Designing a minibinder against a MerR-type helix-turn-helix protein

How do you grip a surface where aromatic rings sit beside positive charges? Rings favor shelter from water, while charges need water or a polar partner. That is the problem posed by our target, a MerR-type helix-turn-helix protein from Pseudomonadota.

Here is the target: MTTDLQTRSEADEVRERVFCTISDVAKEVGVEQYVLRFWESKFPQINPIKRRGRRLYDRQNVAIIKKIKHMLYDRGYTIRGAQLELRRKQSMSKTVAEGSDGLIQLLRRMTEMRDMLIKKLNGM

And here is our starting binder, 74 residues long: PSPAERARGRRERKERVRELLAAIEGGEDRADELVELLENITMEEFIELARDLSAEDPTALDRVLDVIEAVAAQ

Here is the predicted structure of the unmutated complex.
């Protein structure tokens, strides 16, 4: 064991791992696991890989979760407000998911955005 | 709100969630009511609810989350 391993381990902290478990993410972000499950059900932008009954989060997922925490806990967003903000940014960055599951999800998101825009244009 | 009003609201929310969960598990089509209830509370209220449910029944919170995850997958 050398000082370099300890220093590199700190610099390479959990957020640089390729995949994290829900327990790892909860510890890194500072919320309970059931909060992450709740957010997953409300924020489709959190898209962990589900393998053999386990949820695996990449670094992009962790970054999105930290943004959601910041919006809900620090910026005073409602769940709806945070959903709209993330959907706007997802639409702008447009890195298209691959495969039929990704297409179905994209179509659902586009439909939601279309409906919201139609409502705003009608001025109800 | 007064401490008594907060305590009553907290208890009523727990009872409502347990009633909805039982009805849904009994085959009633009420999952959207549970989702809407959870969308209309604060994160503080959600955390209180999760603690209360888990204290009475360690599986209840997981079953609630299973329901809302199933709705989200539609």
């Amino acid at each position: 064991m050398t000082t370099d391993l300890q220093t590199r381990s700190e610099a390479d902290e959990v957020r640089e791992r390729v995949f994290c478990t829900i327990s790892d993410v909860a510890k890194e972000v500072g919320v309970e696991q059931y909060v992450l499950r709740f957010w997953e059900s409300k924020f489709p932008q959190i898209n962990p890989i589900k393998r053999r009954g386990r949820r695996l989060y990449d670094r992009q997922n962790v970054a999105i979760i930290k943004k959601i925490k910041h919006m809900l806990y620090d910026r005073g967003y409602t769940i709806r407000g945070a959903q709209l903000e993330l959907r706007r940014k997802q639409s702008m960055s447009k890195t298209v998911a691959e495969g039929s599951d990704g297409l179905i999800q994209l179509l659902r998101r586009m439909t939601e955005m279309r409906d919201m825009l139609i409502k705003k244009l009608n001025g109800m | 709100p007064s401490p008594a009003e907060r305590a009553r609201g907290r208890r009523e929310r727990k009872e409502r969630v347990r009633e909805l969960l039982a009805a849904i598990e009994g085959g009633e089509d009420r999952a959207d009511e549970l989702v809407e209830l959870l969308e209309n509370i604060t994160m503080e209220e959600f955390i209180e609810l999760a603690r209360d449910l888990s204290a009475e029944d360690p599986t209840a919170l997981d079953r609630v989350l299973d329901v809302i995850e199933a709705v989200a997958a539609q």

Every structure and outcome I describe is a computed prediction, plausible but untested by experiment.

We begin with Gly9→Arg/Phe46→Ile/Ala73→Asn. Of these binder residues only Phe46, on helix 3, steadily touches the target, at Tyr34 and Phe38. Relative to the start, this set is likely detrimental to binding. No reliable complex emerges. Losing the ring may matter, but three swaps share the blame, and the start remains the current lead.

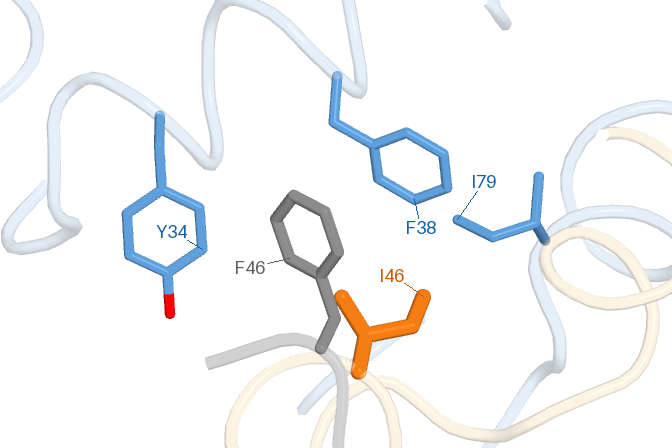
Phe46→Ile beside target Tyr34, Phe38 and Ile79, with the old side chain gray, the new one orange and target residues blue. These views use one predicted model apiece and draw its polar contacts as dashes; the text follows the consensus of the predictions, so the two can differ.

Next comes Leu65→Lys, on helix 4, where the leucine rests against target Tyr34, Arg37 and Phe38. Predicted affinity is severely compromised. The binder has no clear placement, plausibly because a positive charge suits neither the rings nor the arginine.

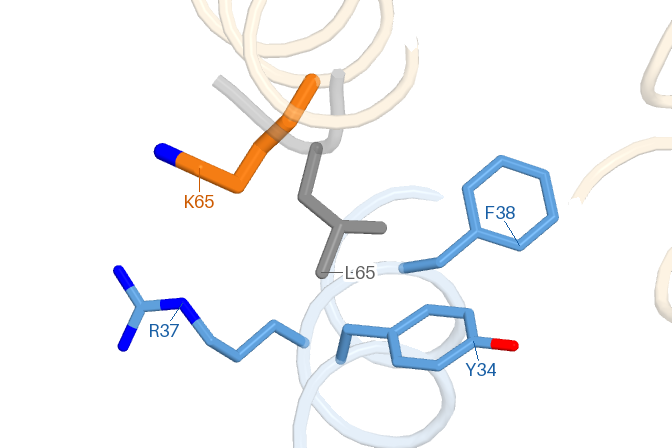
Leu65→Lys with target Tyr34, Arg37 and Phe38.

Now take Glu39→Arg/Phe46→Ile/Ile68→Met. Glu39, on helix 2, forms a salt bridge with target Lys42, Phe46 covers the two rings, and Ile68 meets target Phe38 and Ser41. These swaps should make the binder hold about as well as before. The pose, however, is different: Arg39 meets target Leu103, Ile46 meets Met110, and Met68 meets Leu106, Leu107 and Met110. The tie therefore says little about the original site, and we keep the current lead.

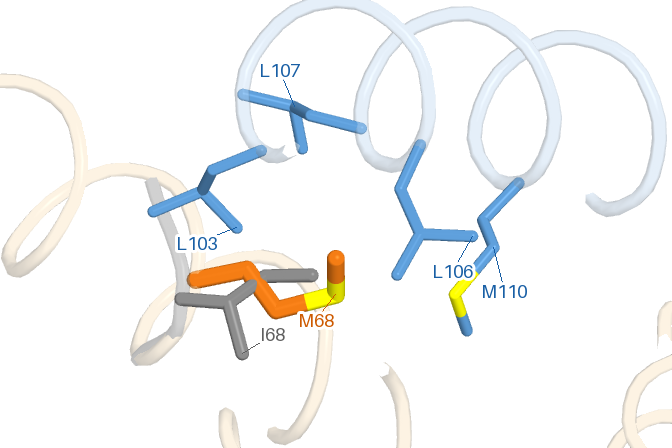
Ile68→Met with target Leu103, Leu106, Leu107 and Met110, the old binder laid onto the new pose.

In Val35→Ile/Ala50→Leu/Asp62→Gly, the old valine grazes target Lys42, the alanine sits on target Tyr34, and the aspartate pairs with target Arg37. This sequence is predicted to bind far more loosely. It finds no dependable pose. Leucine might crowd the tyrosine, though nothing isolates that swap.

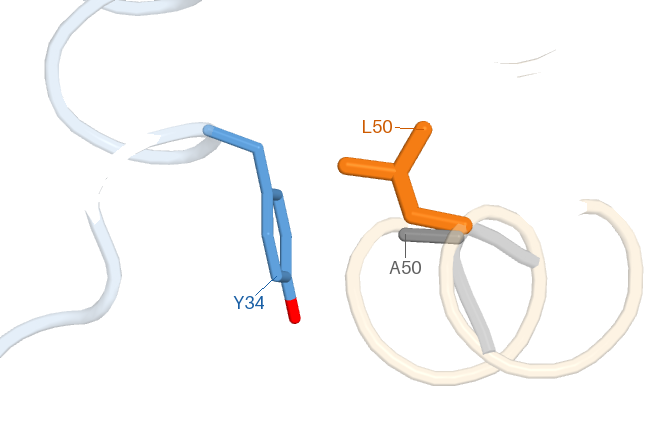
Ala50→Leu near target Tyr34, with the variant laid onto the earlier pose.

Consider Ile41→Glu/Leu65→Phe/Ala72→Asp. The binder's loop residue Ile41 has no steady partner, Leu65 lies against the target's rings, and Ala72 touches target Ser41. My read is a large loss in predicted affinity. The arrangement becomes uncertain, perhaps from extra bulk at 65, perhaps from two new acids in nonpolar positions.

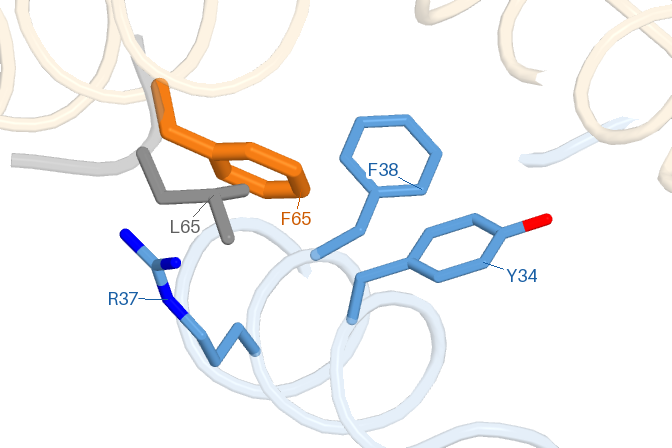
Leu65→Phe with target Tyr34, Arg37 and Phe38.

Leu65→Ala/Asp66→Glu/Ala72→Leu changes the same leucine, a salt bridge to target Arg37, and the contact with target Ser41. Against the current lead, it is likely very detrimental to binding. No convincing interface forms. Alanine may leave a hollow where leucine sat, although the other swaps could contribute.

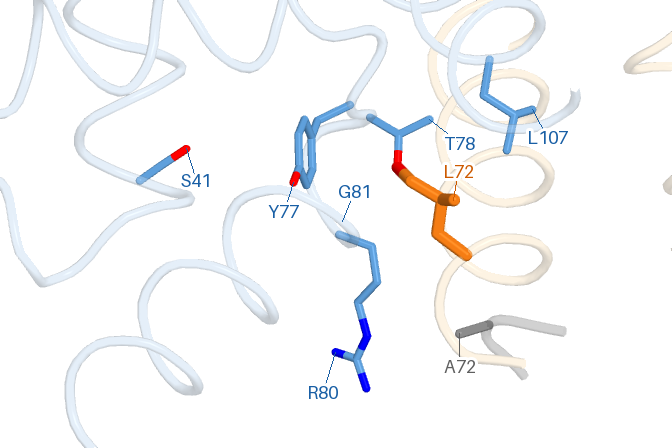
Ala72→Leu with target residues including Ser41, Tyr77, Thr78 and Arg80.

The next step, Ala50→Gly/Leu61→Ile, alters two binder residues that lean on target Tyr34. Predicted affinity is essentially unaltered. Ile61 keeps that contact while Gly50 only brushes the ring. Elsewhere, binder Phe46 gains target Val35, and binder Met43 loses target Phe38. Modest changes seem tolerable here, but neither is carried forward.

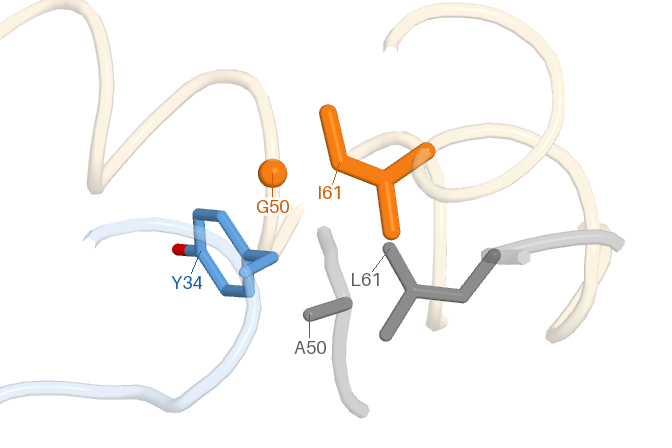
Leu61→Ile and Ala50→Gly around target Tyr34.

With Phe46→Met/Asp62→Glu/Leu65→Glu, we change two residues covering the target's rings and one paired with its Arg37. The swaps are expected to make binding much worse. No pose stands out. I suspect a charge at 65 is costly against the rings, even with an arginine nearby, but it does not come alone.

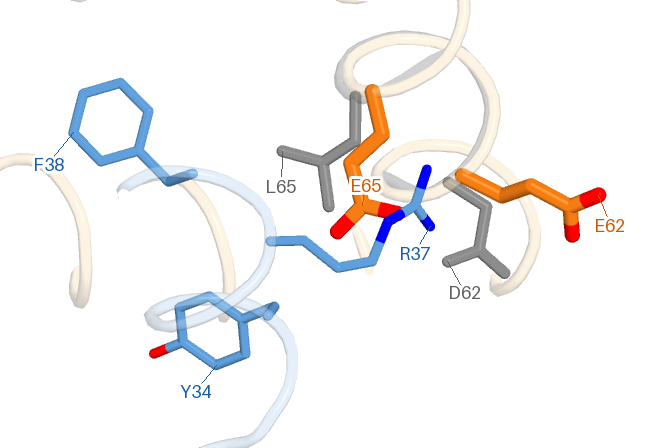
Leu65→Glu and Asp62→Glu with target Tyr34, Arg37 and Phe38, the variant laid onto the earlier pose.

Now Ile68→Leu, on helix 4, where the isoleucine touches target Phe38 and Ser41. This sequence is predicted to bind far more tightly, and it becomes the current lead. Leu68 keeps Phe38 and gives up Ser41, so the contacts alone do not explain the gain. Leucine branches farther from the backbone and generally suits helices better, which may help it settle against the ring.

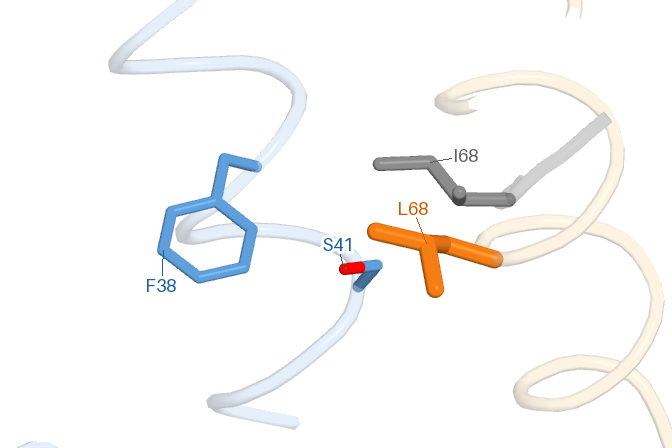
Ile68→Leu with target Phe38 and Ser41.

From there we try Glu39→Leu/Met43→Trp/Ala72→Leu. Glu39 pairs with target Lys42, Ala72 touches target Ser41, and Met43 nestles among target Val35, Phe38, Trp39, Leu72 and Tyr73. My read is a steep drop in expected affinity. The binder cannot be placed reliably. Tryptophan may overfill the methionine's pocket, and the lost charge could also matter.

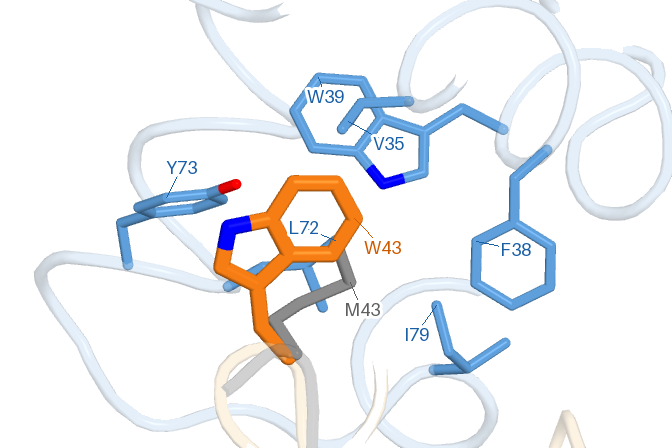
Met43→Trp among target Val35, Phe38, Trp39, Leu72, Tyr73 and Ile79, the variant laid onto the earlier pose.

Leu65→Tyr returns us to the leucine facing target Tyr34, Arg37 and Phe38. This swap is likely highly detrimental to binding. Without a trustworthy pose I can only infer why, but smaller, charged and aromatic replacements have all accompanied losses, suggesting a snug nonpolar space shaped for leucine.

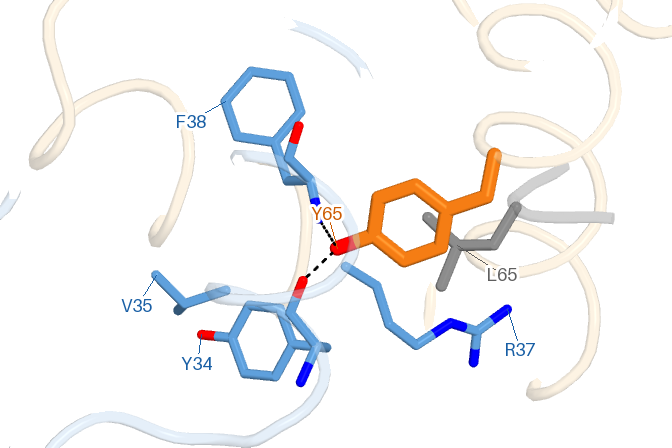
Leu65→Tyr with target Tyr34, Val35, Arg37 and Phe38.

Next is Arg51→Asp/Asp66→Val. Arg51, on helix 3, has no steady target contact, while Asp66 bridges to target Arg37. Predicted affinity is improved, and both swaps join the current lead. Asp51 still has no partner, Val66 only skims the arginine, and binder Glu39 gains contact with target Ile79. That salt bridge appears dispensable, though the source of the gain is unclear.

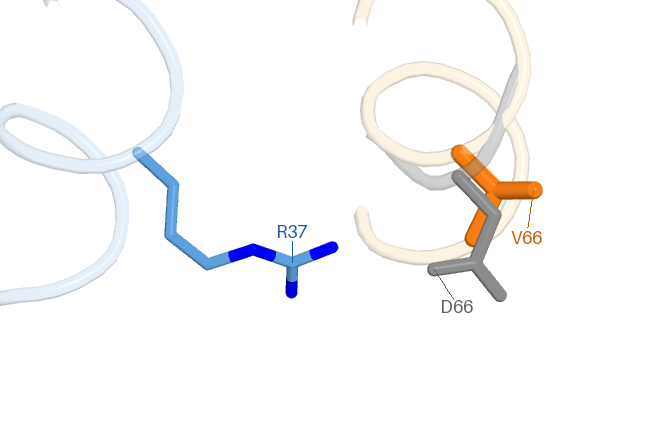
Asp66→Val beside target Arg37.

What about Glu39→Gln? The glutamate now lies against target Lys42 and Ile79, forms salt bridges with Lys42 and Arg80, and shares a backbone hydrogen bond with Arg80. The swap is predicted to make the binder hold much worse. Gln39 keeps the backbone bond and adds a hydrogen bond to target Gln83, but loses the packing and salt bridges. Since the side chains are similar in size, charge is the likely difference.

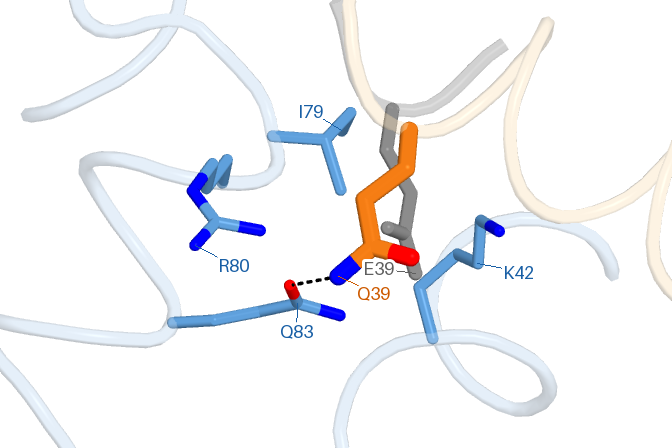
Glu39→Gln with target Lys42, Ile79, Arg80 and Gln83.

In Leu38→Trp/Asn40→Gln/Leu61→Trp, binder Leu38 rests on target Phe38, Asn40 grazes target Thr78 and Arg80, and Leu61 meets target Tyr34. This sequence is expected to bind far more loosely. Its placement is unresolved, possibly because tryptophan is too bulky for one or both leucine sites.

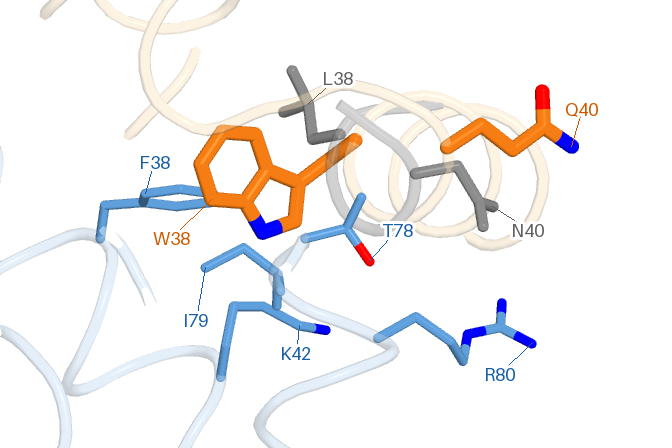
Leu38→Trp and Asn40→Gln near target Phe38, Lys42, Thr78, Ile79 and Arg80, the variant laid onto the earlier pose.

Phe46→Gln changes only the binder ring lying against target Tyr34 and Phe38. I read this as a large loss in modelled affinity. No well-defined complex remains, which suggests that a polar amide cannot replace the ring's packing at this site.

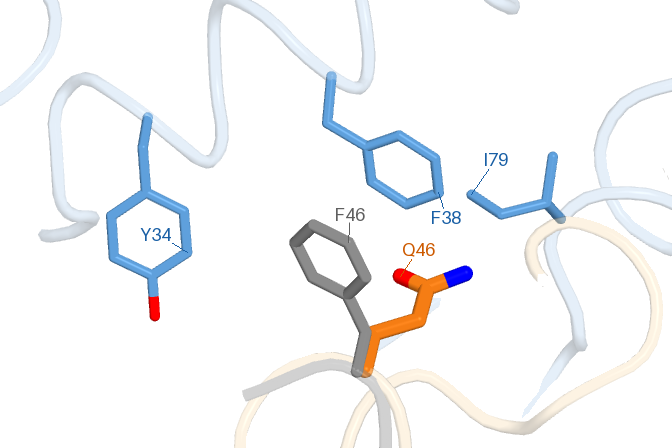
Phe46→Gln with target Tyr34, Phe38 and Ile79, the variant laid onto the earlier pose.

Glu39→Thr/Leu65→Tyr replaces the acid paired with target Lys42 and Arg80, along with the leucine on the rings. The pair is likely very detrimental to binding, and again yields no credible pose. Tyrosine alone already brings a large predicted loss, so we cannot judge threonine separately.

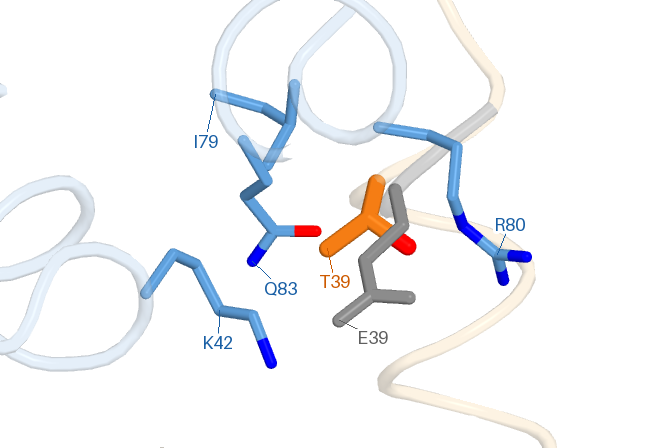
Glu39→Thr with target Lys42, Ile79, Arg80 and Gln83, the variant laid onto the earlier pose.

Glu39→Asp/Glu44→Pro/Glu45→Gln changes that same acid and two helix 3 residues without steady target contacts. Computed affinity is improved, and all three swaps enter the current lead. Asp39 retains the salt bridges and backbone bond and lies against target Arg80, while Pro44 and Gln45 remain unpartnered. Binder Val35 gains a backbone hydrogen bond to target Lys42, binder Ile41 bonds backbone to backbone with target Ile79, and binder Ile47 reaches target Tyr34. The shorter acid may draw the chains together, or proline may steady the start of its helix; the credit cannot be divided.

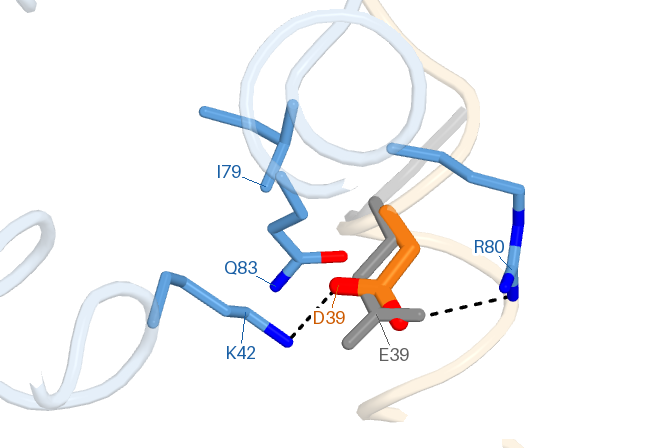
Glu39→Asp with target Lys42, Ile79, Arg80 and Gln83.

Then comes Asp62→Pro, early in helix 4, where the aspartate pairs with target Arg37. The swap is predicted to make no real difference to binding. Pro62 hardly reaches the arginine, so this bridge also seems optional, perhaps because binder Glu69 pairs with the same residue. We keep Asp62.

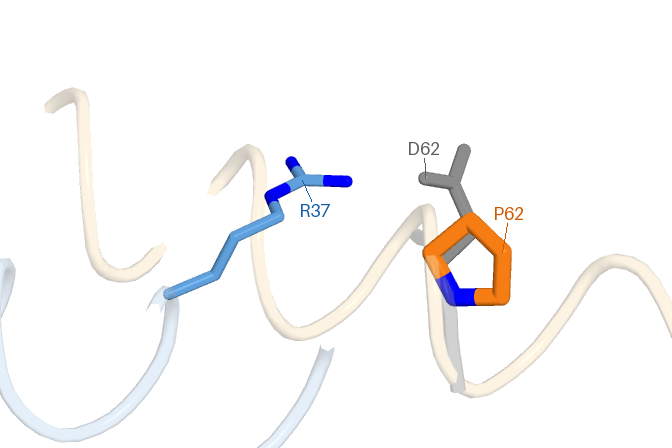
Asp62→Pro beside target Arg37.

The best design overall, predicted to bind far better than the start and with a confidently modelled interface, carries Glu39→Asp/Glu44→Pro/Glu45→Gln/Arg51→Asp/Asp66→Val/Ile68→Leu.

Its sequence is: PSPAERARGRRERKERVRELLAAIEGGEDRADELVELLDNITMPQFIELADDLSAEDPTALDRVLVVLEAVAAQ

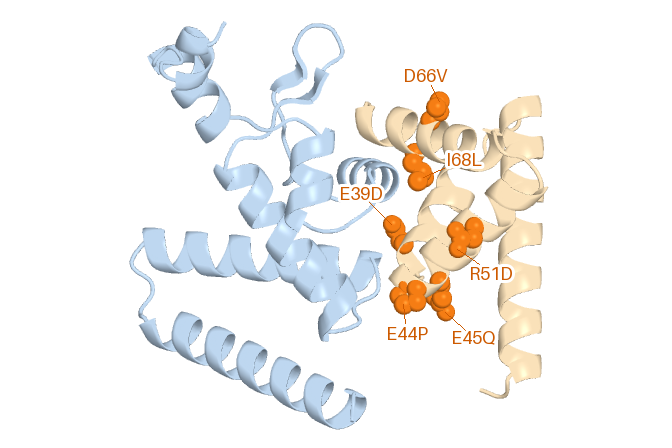
The final complex, with the target pale blue, the binder pale orange and side chains that differ from the start as orange spheres.

So what does this target want? The predictions favor a fitted nonpolar cover for its Tyr34 and Phe38, built on binder Phe46, Leu65 and Leu68, with Met43 in the neighboring pocket. They also favor an acid at binder position 39, aspartate in the best design, to meet target Lys42 and Arg80, with backbone hydrogen bonds alongside. The acids at binder positions 62 and 66 look more negotiable. The predictions argue against a charge or a ring at 65, a polar amide at 46, and neutralizing 39. More tentatively, since those swaps came in groups, they also discourage extra bulk at binder positions 38, 43, 50, 61 and 72.